Engineer: The target, from the Bacteroidota ATP-dependent DNA helicase RecQ, is: MSKKNEIEKVDEFIMKSVVNKSGLKVFIIQNIDKKIPLETIAKMKNIDMVDLLQEMETIVSSGTKLNLDYCINDYVDEYDQGDMYDYFDNSESGDLQEAYDLLKENNISHEQFRLMRIKYMSDFAN

The starting antibody Fv is: VH: EVQLVESGGGLVQPGGSLRLSCAASGFHIYPHDIHWVRQAPGKGLEWVASIWVNSGNTYYADSVKGRFTISADTSKNTAYLQMNSLRAEDTAVYYCARIRPRPKGLLVGFYWGQGTLVTVSS VL: DIQMTQSPSSLSASVGDRVTITCRASQSIGNDLAWYQQKPGKAPKLLIYSASILESGVPSRFSGSRSGTDFTLTISSLQPEDFATYYCQQAYDSKDGRVTFGQGTKVEIK

Folding the sequences together gives this model.
């Protein structure tokens, strides 16, 4: 109908997108610092776990640490944590078959692997 | 290369104390299990203590419970065995080890240090 | 707790002999058993884990097998470097934290 309404919709959409992305990362950091369960954090922002893990990856890749000690045992058992940390400690070998075999033979989900990689980067990447 | 290096052994009188260190390199001790295993002269292997560095859970053989304390410092990549109220029967070579009980897994899991001698004698 | 009964406590053998060492667990442990070789003044060396899986670099003359709670280490043709003491170890999971060794088997030259 009017040009003004179309422009306001576009501006509103752009501002929502920018604020949601910036606000989401800050929200994630703050709630992890408060030791809120990850599934609760995702639910509070109406995102799925894949989206949450993607944002957490971005946060740790930029150099911000995420202290996941409080919750990691709820998502990954101790033996699988060990296997994945051994893989990450040896990743400079570049053996892609080891990564595939680790996931298949241990019934490790892609989400568990991604979460552990995020934690490893936060713990040791400095 | 993965290495575990024990240190802190020596001669100590009965009732004394000693702290052993196990410095790891080539892997991070978090989140793994670390064990102390001892061997008295001419005798077999005897498990002493374990720590699961992730959970902080610790376990002890009955022969040392209440006297020995296993701990870990992830910032130094080192495990420790604090030994108090030492007795002559604690005389042994003490090994630290990473022992993986898992039947699956394609990664390196079993490592032993060279051992450190503890002698408890008057 | 799980007891590991290893036999024999010692044996004498000649180079080329087939050697068999057994361990029995006091209860079911699945395949969670390892075999070690130890020479005087040295740390134990892993030979076999998960009852039957050969560690990298271990000669194929070593093999492990399981029948129920009975576990066997076999050396098909004994070599001079195989004279040592052998231990079984139950590979315990995290829930109880305990590790148990057999008492050892000394393999001596005849």
């Amino acid at each position: 109908m009017s040009k003004k309404n179309e422009i306001e919709k576009v501006d509103e959409f752009i501002m929502k997108s920018v604020v949601n992305k910036s606000g989401l990362k800050v929200f994630i950091i703050q709630n992890i610092d408060k030791k809120i369960p990850l599934e609760t954090i995702a639910k509070m922002k109406n995102i799925d776990m894949v989206d949450l893990l993607q944002e957490m990856e971005t946060i740790v890749s930029s150099g911000t640490k995420l202290n996941l000690d409080y919750c990691i045992n709820d998502y990954v058992d101790e033996y699988d944590q060990g296997d994945m940390y051994d893989y990450f400690d040896n990743s400079e070998s570049g053996d892609l078959q080891e990564a595939y075999d680790l996931l298949k033979e241990n019934n490790i989900s892609h989400e568990q692997f991604r979460l552990m990689r995020i934690k490893y980067m936060s713990d040791f990447a400095n | 290369e993965v290495q575990l290096v024990e240190s802190g052994g020596g001669l100590v009188q009965p009732g004394g104390s000693l702290r052993l260190s196990c410095a790891a390199s080539g892997f991070h001790i978090y989140p793994h299990d670390i064990h102390w295993v001892r061997q008295a002269p001419g005798k077999g292997l005897e498990w002493v203590a374990s720590i699961w560095v992730n959970s902080g859970n610790t376990y002890y053989a009955d022969s040392v419970k209440g006297r020995f304390t296993i701990s870990a410092d992830t910032s130094k990549n080192t495990a420790y065995l604090q030994m108090n109220s030492l007795r002559a029967e604690d005389t042994a070579v003490y090994y630290c080890a990473r022992i993986r009980p898992r039947p699956k897994g394609l990664l390196v899991g079993f490592y032993w240090g060279q051992g450190t001698l503890v002698t408890v004698s008057s | 707790d799980i007891q590991m009964t290893q036999s024999p406590s010692s044996l004498s053998a000649s180079v080329g002999d087939r050697v068999t060492i057994t361990c029995r667990a006091s209860q079911s442990i699945g395949n969670d058993l390892a075999w070690y070789q130890q020479k005087p003044g040295k740390a134990p060396k892993l030979l076999i884990y998960s009852a039957s899986i050969l560690e990298s670099g271990v000669p194929s003359r070593f093999s492990g097998s399981r029948s129920g709670t009975d576990f066997t280490l076999t050396i098909s043709s004994l070599q001079p470097e195989d004279f040592a003491t052998y231990y079984c170890q139950q590979a315990y999971d995290s829930k109880d934290g305990r590790v148990t060794f057999g008492q050892g088997t000394k393999v001596e030259i005849k």

Where do they meet?

Analyst: On a largely helical, acidic surface, where Glu78, Asp80, Asp83, Asp86 and Asp89 lie among Tyr79, Tyr85 and Phe124. Target residues have no prefix, while H: and L: mark the antibody's heavy and light chains, each numbered sequentially. All structures and outcomes here come from a prediction model and may not reflect real binding.

Engineer: Does H:His28→Gln + H:Pro101→Val + L:Ser94→Tyr bring about stronger binding than the starting sequence?

Analyst: No, predicted binding weakens greatly. In the parent sequence, H:His28 hydrogen-bonds to Asp89 and rests against Phe124, while H:Pro101 and L:Ser94 touch Tyr79. Glutamine lacks histidine's ring, which may matter, but the variant has no reliable pose to show it.

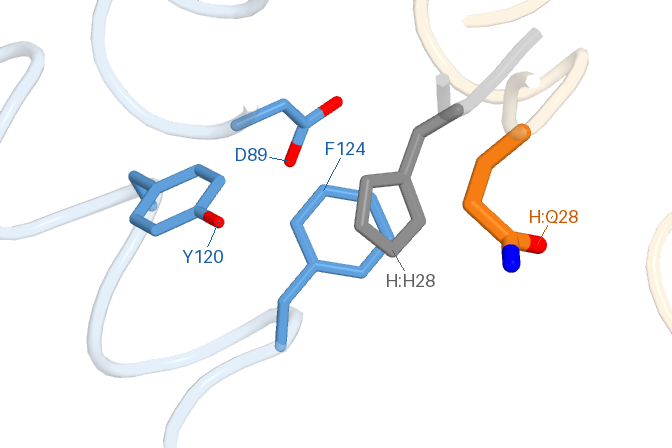
H:His28→Gln near Asp89, Tyr120 and Phe124, with the old side chain gray, the new one orange and target residues blue. In every panel, a dashed line is a polar contact in that particular model; the text counts only contacts that most of the models share.

Engineer: If we make H:His28→Ala + H:Asn54→Tyr + H:Pro101→Thr, do we lose affinity?

Analyst: Yes, predicted affinity falls sharply. H:Asn54, in CDR-H2, hydrogen-bonds to Asn73 and Gln81. Its amide, the histidine ring and a loop-stiffening proline all go at once, and with the new placement uncertain, I can't separate their effects.

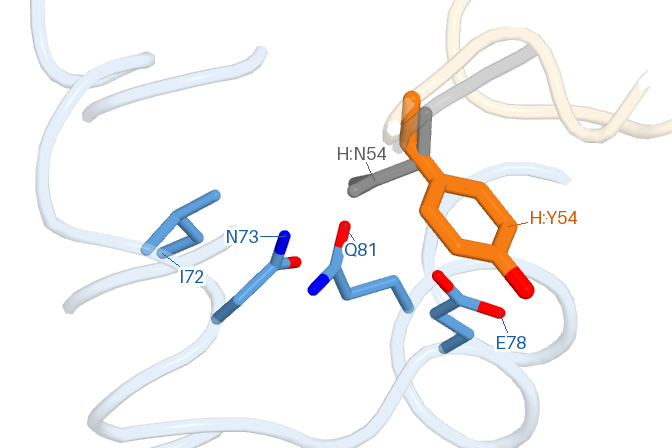
H:Asn54→Tyr near Asn73, Glu78 and Gln81, with the variant laid onto the earlier pose.

Engineer: Does H:Ser55→Val + L:Ser94→Asn disrupt association with the target?

Analyst: Yes, modelled association suffers. Valine cannot supply the H:Ser55 hydroxyl's hydrogen bond to Glu78, and asparagine may crowd Tyr79. Both are inferences, since no dependable pose emerges.

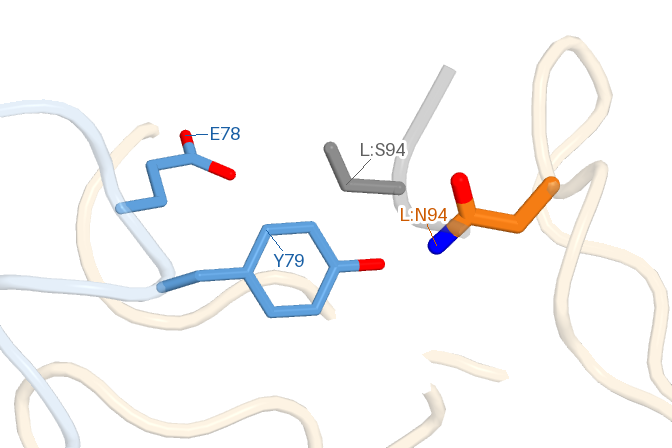
L:Ser94→Asn beside Glu78 and Tyr79, with the variant laid onto the earlier pose.

Engineer: Does H:Arg98→Asn + H:Arg100→Tyr + H:Leu107→Asp improve binding?

Analyst: No, it makes predicted binding much worse. These CDR-H3 arginines form salt bridges with Asp86 and Asp83 respectively, and H:Leu107 lies against Asp86 and Tyr87. The new contacts are unresolved, but removing two positive charges and adding a negative one plausibly suits this acidic helix poorly.

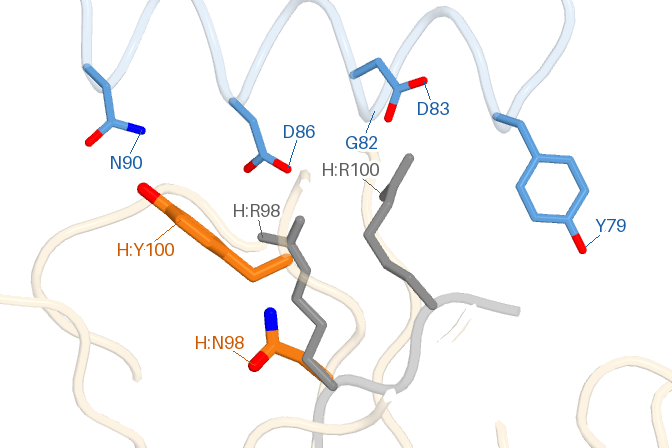
H:Arg98→Asn + H:Arg100→Tyr near Tyr79, Asp83 and Asp86, with the variant laid onto the earlier pose.

Engineer: Assuming H:Arg100→Lys + H:Arg102→Phe were built, would it beat the parent sequence?

Analyst: Probably not; it is predicted to fall far short. H:Arg102 bridges Asp80 and Asp83, which phenylalanine cannot do. Lysine keeps the charge of H:Arg100 but offers fewer hydrogen-bond donors. Without a trustworthy pose, either could be responsible.

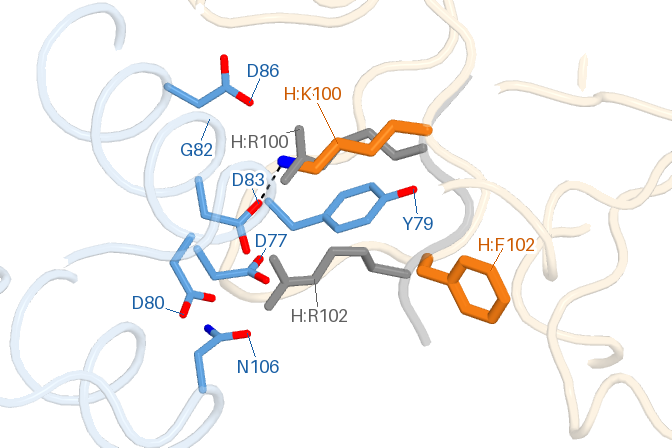
H:Arg100→Lys + H:Arg102→Phe around Tyr79, Asp80 and Asp83.

Engineer: Does H:Ser55→Asn + H:Pro103→Lys strengthen the hold on the target?

Analyst: Yes, it strengthens predicted binding, and this becomes the parent sequence. H:Pro103 has no lasting contact, whereas lysine forms a salt bridge with Asp80. That may outweigh the losses: H:Asn55 only grazes Asn73 instead of bonding to Glu78, H:Asn54 releases Gln81, and H:Arg102 stops leaning on Tyr79. Neither mutation is tested alone.

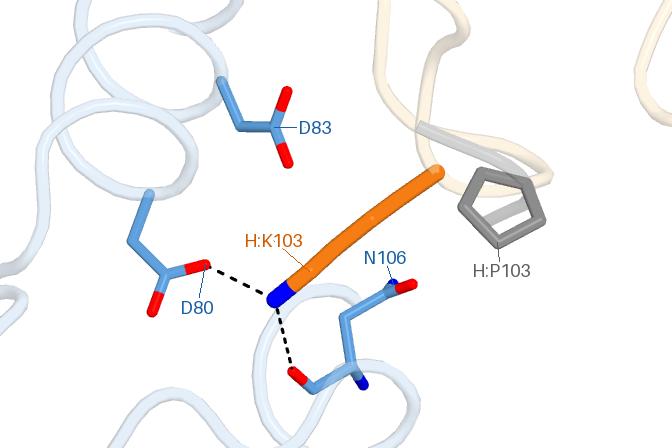
H:Pro103→Lys near Asp80, Asp83 and Asn106, with the old binder laid onto the new pose.

Engineer: Does H:Lys104→Arg + L:Ala91→Leu + L:Val99→Thr bring about stronger binding than that parent sequence?

Analyst: Yes, much stronger binding is predicted, so all three carry forward. H:Lys104 merely brushes Asn106, while the arginine's backbone hydrogen-bonds to Glu105. L:Leu91 gains a faint touch on Tyr79, and position L:99 has no consistent contact either way.

The pose also shifts. H:Arg102 picks up Tyr79 and a salt bridge to Asp80, H:Pro101 settles against Asp86, and H:Arg100 leaves Tyr79. The gain may come from this reseating of CDR-H3 more than from any single side chain.

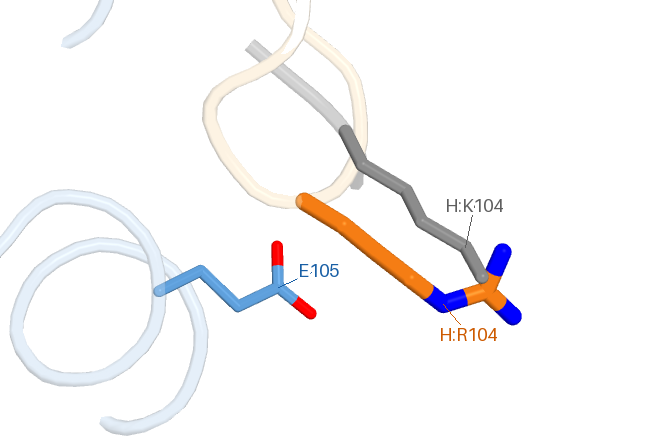
H:Lys104→Arg beside Glu105.

Engineer: If we make H:Arg104→Ala + L:Ser94→Leu + L:Lys95→Pro, do we lose affinity?

Analyst: Yes, computed affinity drops steeply. H:Ala104 keeps the backbone bond to Glu105, but CDR-L3 gives up polar contacts. L:Ser94 hydrogen-bonds to Tyr79, whereas leucine only sits against it. Proline, lacking both charge and a backbone NH, loses the salt bridge from L:Lys95 to Asp77 and its backbone bond to Tyr79. H:Arg102 also loses a hydrogen bond to Asn106. Nonpolar contact seems a poor substitute here.

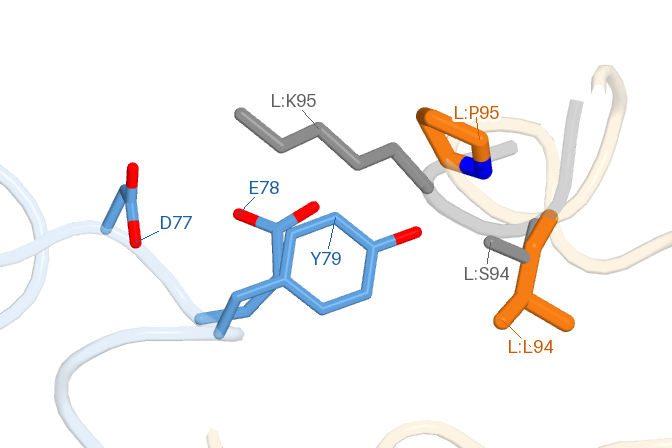
L:Ser94→Leu + L:Lys95→Pro beside Asp77, Glu78 and Tyr79.

Engineer: Does H:His32→Arg + H:Asn54→Gly + L:Ile53→Lys disrupt association?

Analyst: Yes, severely, in the prediction. H:His32 touches Gly82 and hydrogen-bonds to Asp86; arginine adds salt bridges to Asp86 and Asp89. H:Tyr30 gains hydrogen bonds too, and position L:53 stays clear of the target. However, H:Gly54 keeps only the backbone bond to Asn73, H:Pro31 leaves Gly82, and H:Arg102 loses its bond to Asn106. The contacts don't explain so large a drop, but extra salt bridges evidently guarantee nothing.

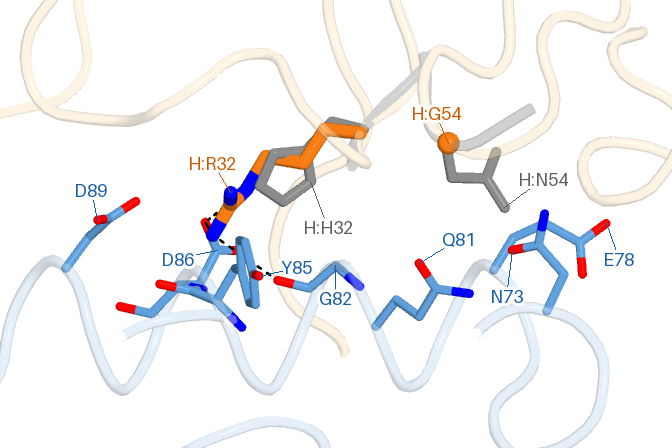
H:His32→Arg + H:Asn54→Gly near Asn73, Gly82, Asp86 and Asp89.

Engineer: Does H:Asn54→Tyr + H:Leu107→Ile + L:Leu91→Ile improve binding?

Analyst: No, it makes modelled binding worse. Tyrosine lies against Asn73 and Glu78 but gives up the hydrogen bonding to Asn73, a likely cost. H:Ile107 meets Tyr79 as leucine does, L:Ile91 loses the faint touch there, and the H:Arg102 bond to Asn106 disappears.

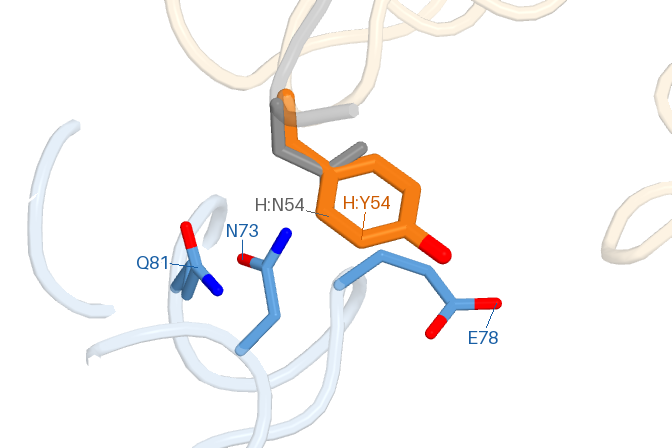
H:Asn54→Tyr near Asn73, Glu78 and Gln81.

Engineer: Assuming H:Pro31→Ile + L:Leu91→Ile were built, would it beat the parent sequence?

Analyst: Probably not; it is expected to trail badly, with no settled pose. H:Pro31, in CDR-H1, nestles against Gln81, Gly82 and Tyr85. The previous variant shares L:Ile91 and loses less, which casts suspicion on replacing this compact, rigid ring.

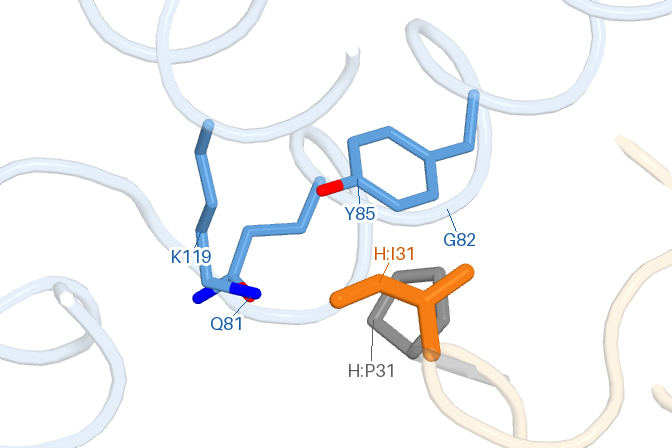
H:Pro31→Ile near Gln81, Gly82 and Tyr85.

Engineer: Does H:His28→Arg + H:Pro31→Ala + L:Ser94→Leu strengthen the hold?

Analyst: No, predicted binding gets far weaker. Arginine could in principle pair with Asp89, but the histidine ring on Phe124, the proline on Tyr85 and the serine hydroxyl near Tyr79 all vanish. The model cannot place the variant reliably, so the cause stays open.

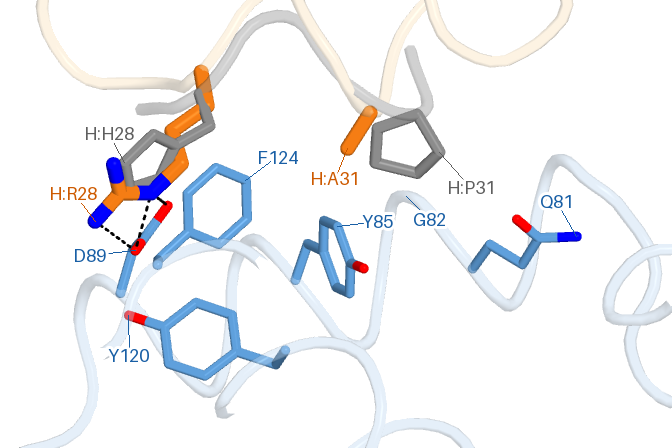
H:His28→Arg + H:Pro31→Ala near Tyr85, Asp89 and Phe124.

Engineer: Does H:Pro31→Ala + H:His32→Tyr + L:Lys95→Gly bring about stronger binding than the parent sequence?

Analyst: No, computed binding weakens greatly, and the pose is uncertain. Glycine cannot form a salt bridge with Asp77, and tyrosine may be too bulky beside Gly82. Both smaller and larger replacements for H:Pro31 accompany heavy losses, suggesting that its shape or rigidity matters.

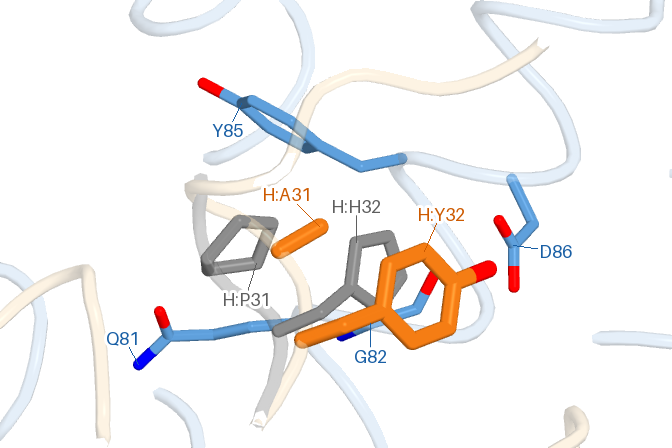
H:Pro31→Ala + H:His32→Tyr near Gly82, Tyr85 and Asp86, with the variant laid onto the earlier pose.

Engineer: If we make H:Pro101→Phe + H:Arg102→Leu, do we lose affinity?

Analyst: Yes, a large fall is predicted. H:Arg102 bridges Asp80 and Asp83, bonds to Asn106 and lies along Tyr79; leucine scarcely reaches Asp83. H:Phe101 meets Tyr79 instead of Asp86, and new contacts from H:His28 and H:Arg104 don't compensate. As with H:Phe102 earlier, a nonpolar side chain probably leaves the aspartates poorly partnered.

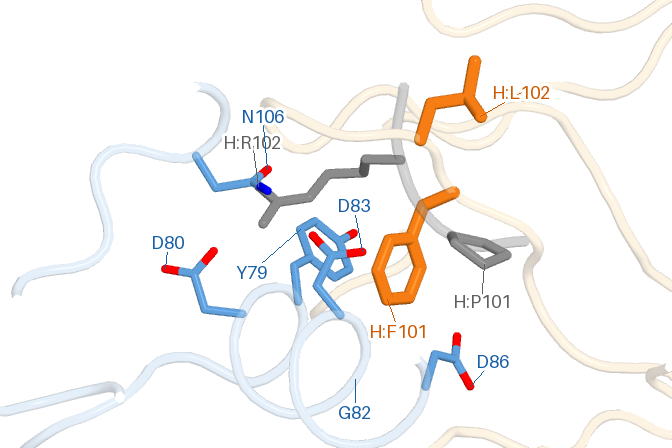
H:Pro101→Phe + H:Arg102→Leu around Tyr79, Asp80, Asp83 and Asn106.

Engineer: Does H:Asn54→Asp + H:Gly105→Ser disrupt association?

Analyst: Yes, modelled association is badly disrupted. Aspartate loses the bonds to Asn73 and brings a negative charge near Glu78, probably causing repulsion. H:Ser105 keeps glycine's backbone bond to Asn106 and adds bonds to Glu105 and Asn106, but H:Arg102 loses its hold on Asn106 and its packing against Asp83.

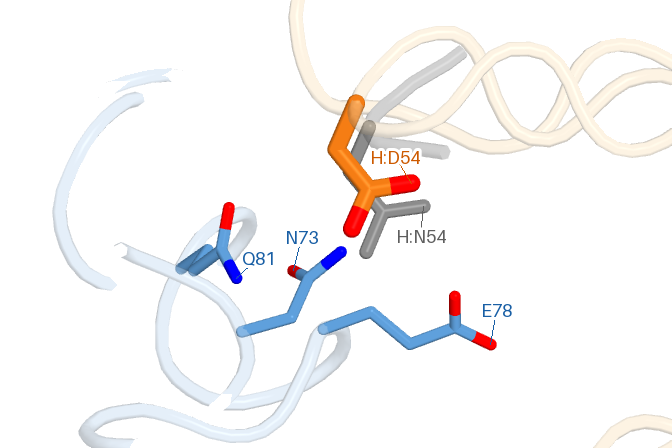
H:Asn54→Asp near Asn73, Glu78 and Gln81.

Engineer: Which design comes out best, and what does this target want?

Analyst: The one carrying H:Ser55→Asn + H:Pro103→Lys + H:Lys104→Arg + L:Ala91→Leu + L:Val99→Thr, with a confidently modelled interface and far better predicted binding than the start: VH: EVQLVESGGGLVQPGGSLRLSCAASGFHIYPHDIHWVRQAPGKGLEWVASIWVNNGNTYYADSVKGRFTISADTSKNTAYLQMNSLRAEDTAVYYCARIRPRKRGLLVGFYWGQGTLVTVSS VL: DIQMTQSPSSLSASVGDRVTITCRASQSIGNDLAWYQQKPGKAPKLLIYSASILESGVPSRFSGSRSGTDFTLTISSLQPEDFATYYCQQLYDSKDGRTTFGQGTKVEIK

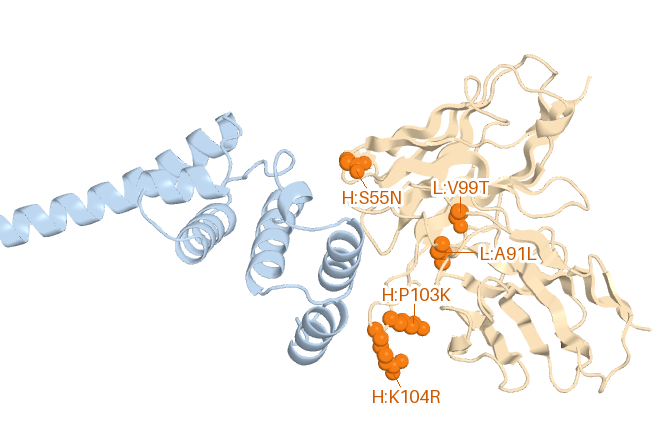
The whole final complex, with the target pale blue, the binder pale orange and side chains that differ from the start as orange spheres.

Analyst: The predictions favor positive charges placed at particular carboxylates: H:Arg102 at Asp80 and Asp83, H:Arg98 at Asp86, and L:Lys95 at Asp77. H:Lys103 and H:Arg104 arrive with the gains, though neither keeps a steady salt bridge in the final model.

They also favor compact rings along the target's helix, with H:His28 at Asp89 and Phe124, H:Pro31 and H:His32 over Gly82, and H:Pro101 at Asp86. Small neutral hydrogen-bonders suit H:54, facing Asn73, and L:94, facing Tyr79. H:Tyr30 covers Tyr85, while H:Trp52 and H:Leu107 cover Tyr79.

Since the mutations come in groups, these preferences are inferred. The predictions argue against negative charge near Glu78 or Asp86, replacing the prolines at H:31 and H:101, and trading salt bridges or hydrogen bonds for nonpolar bulk.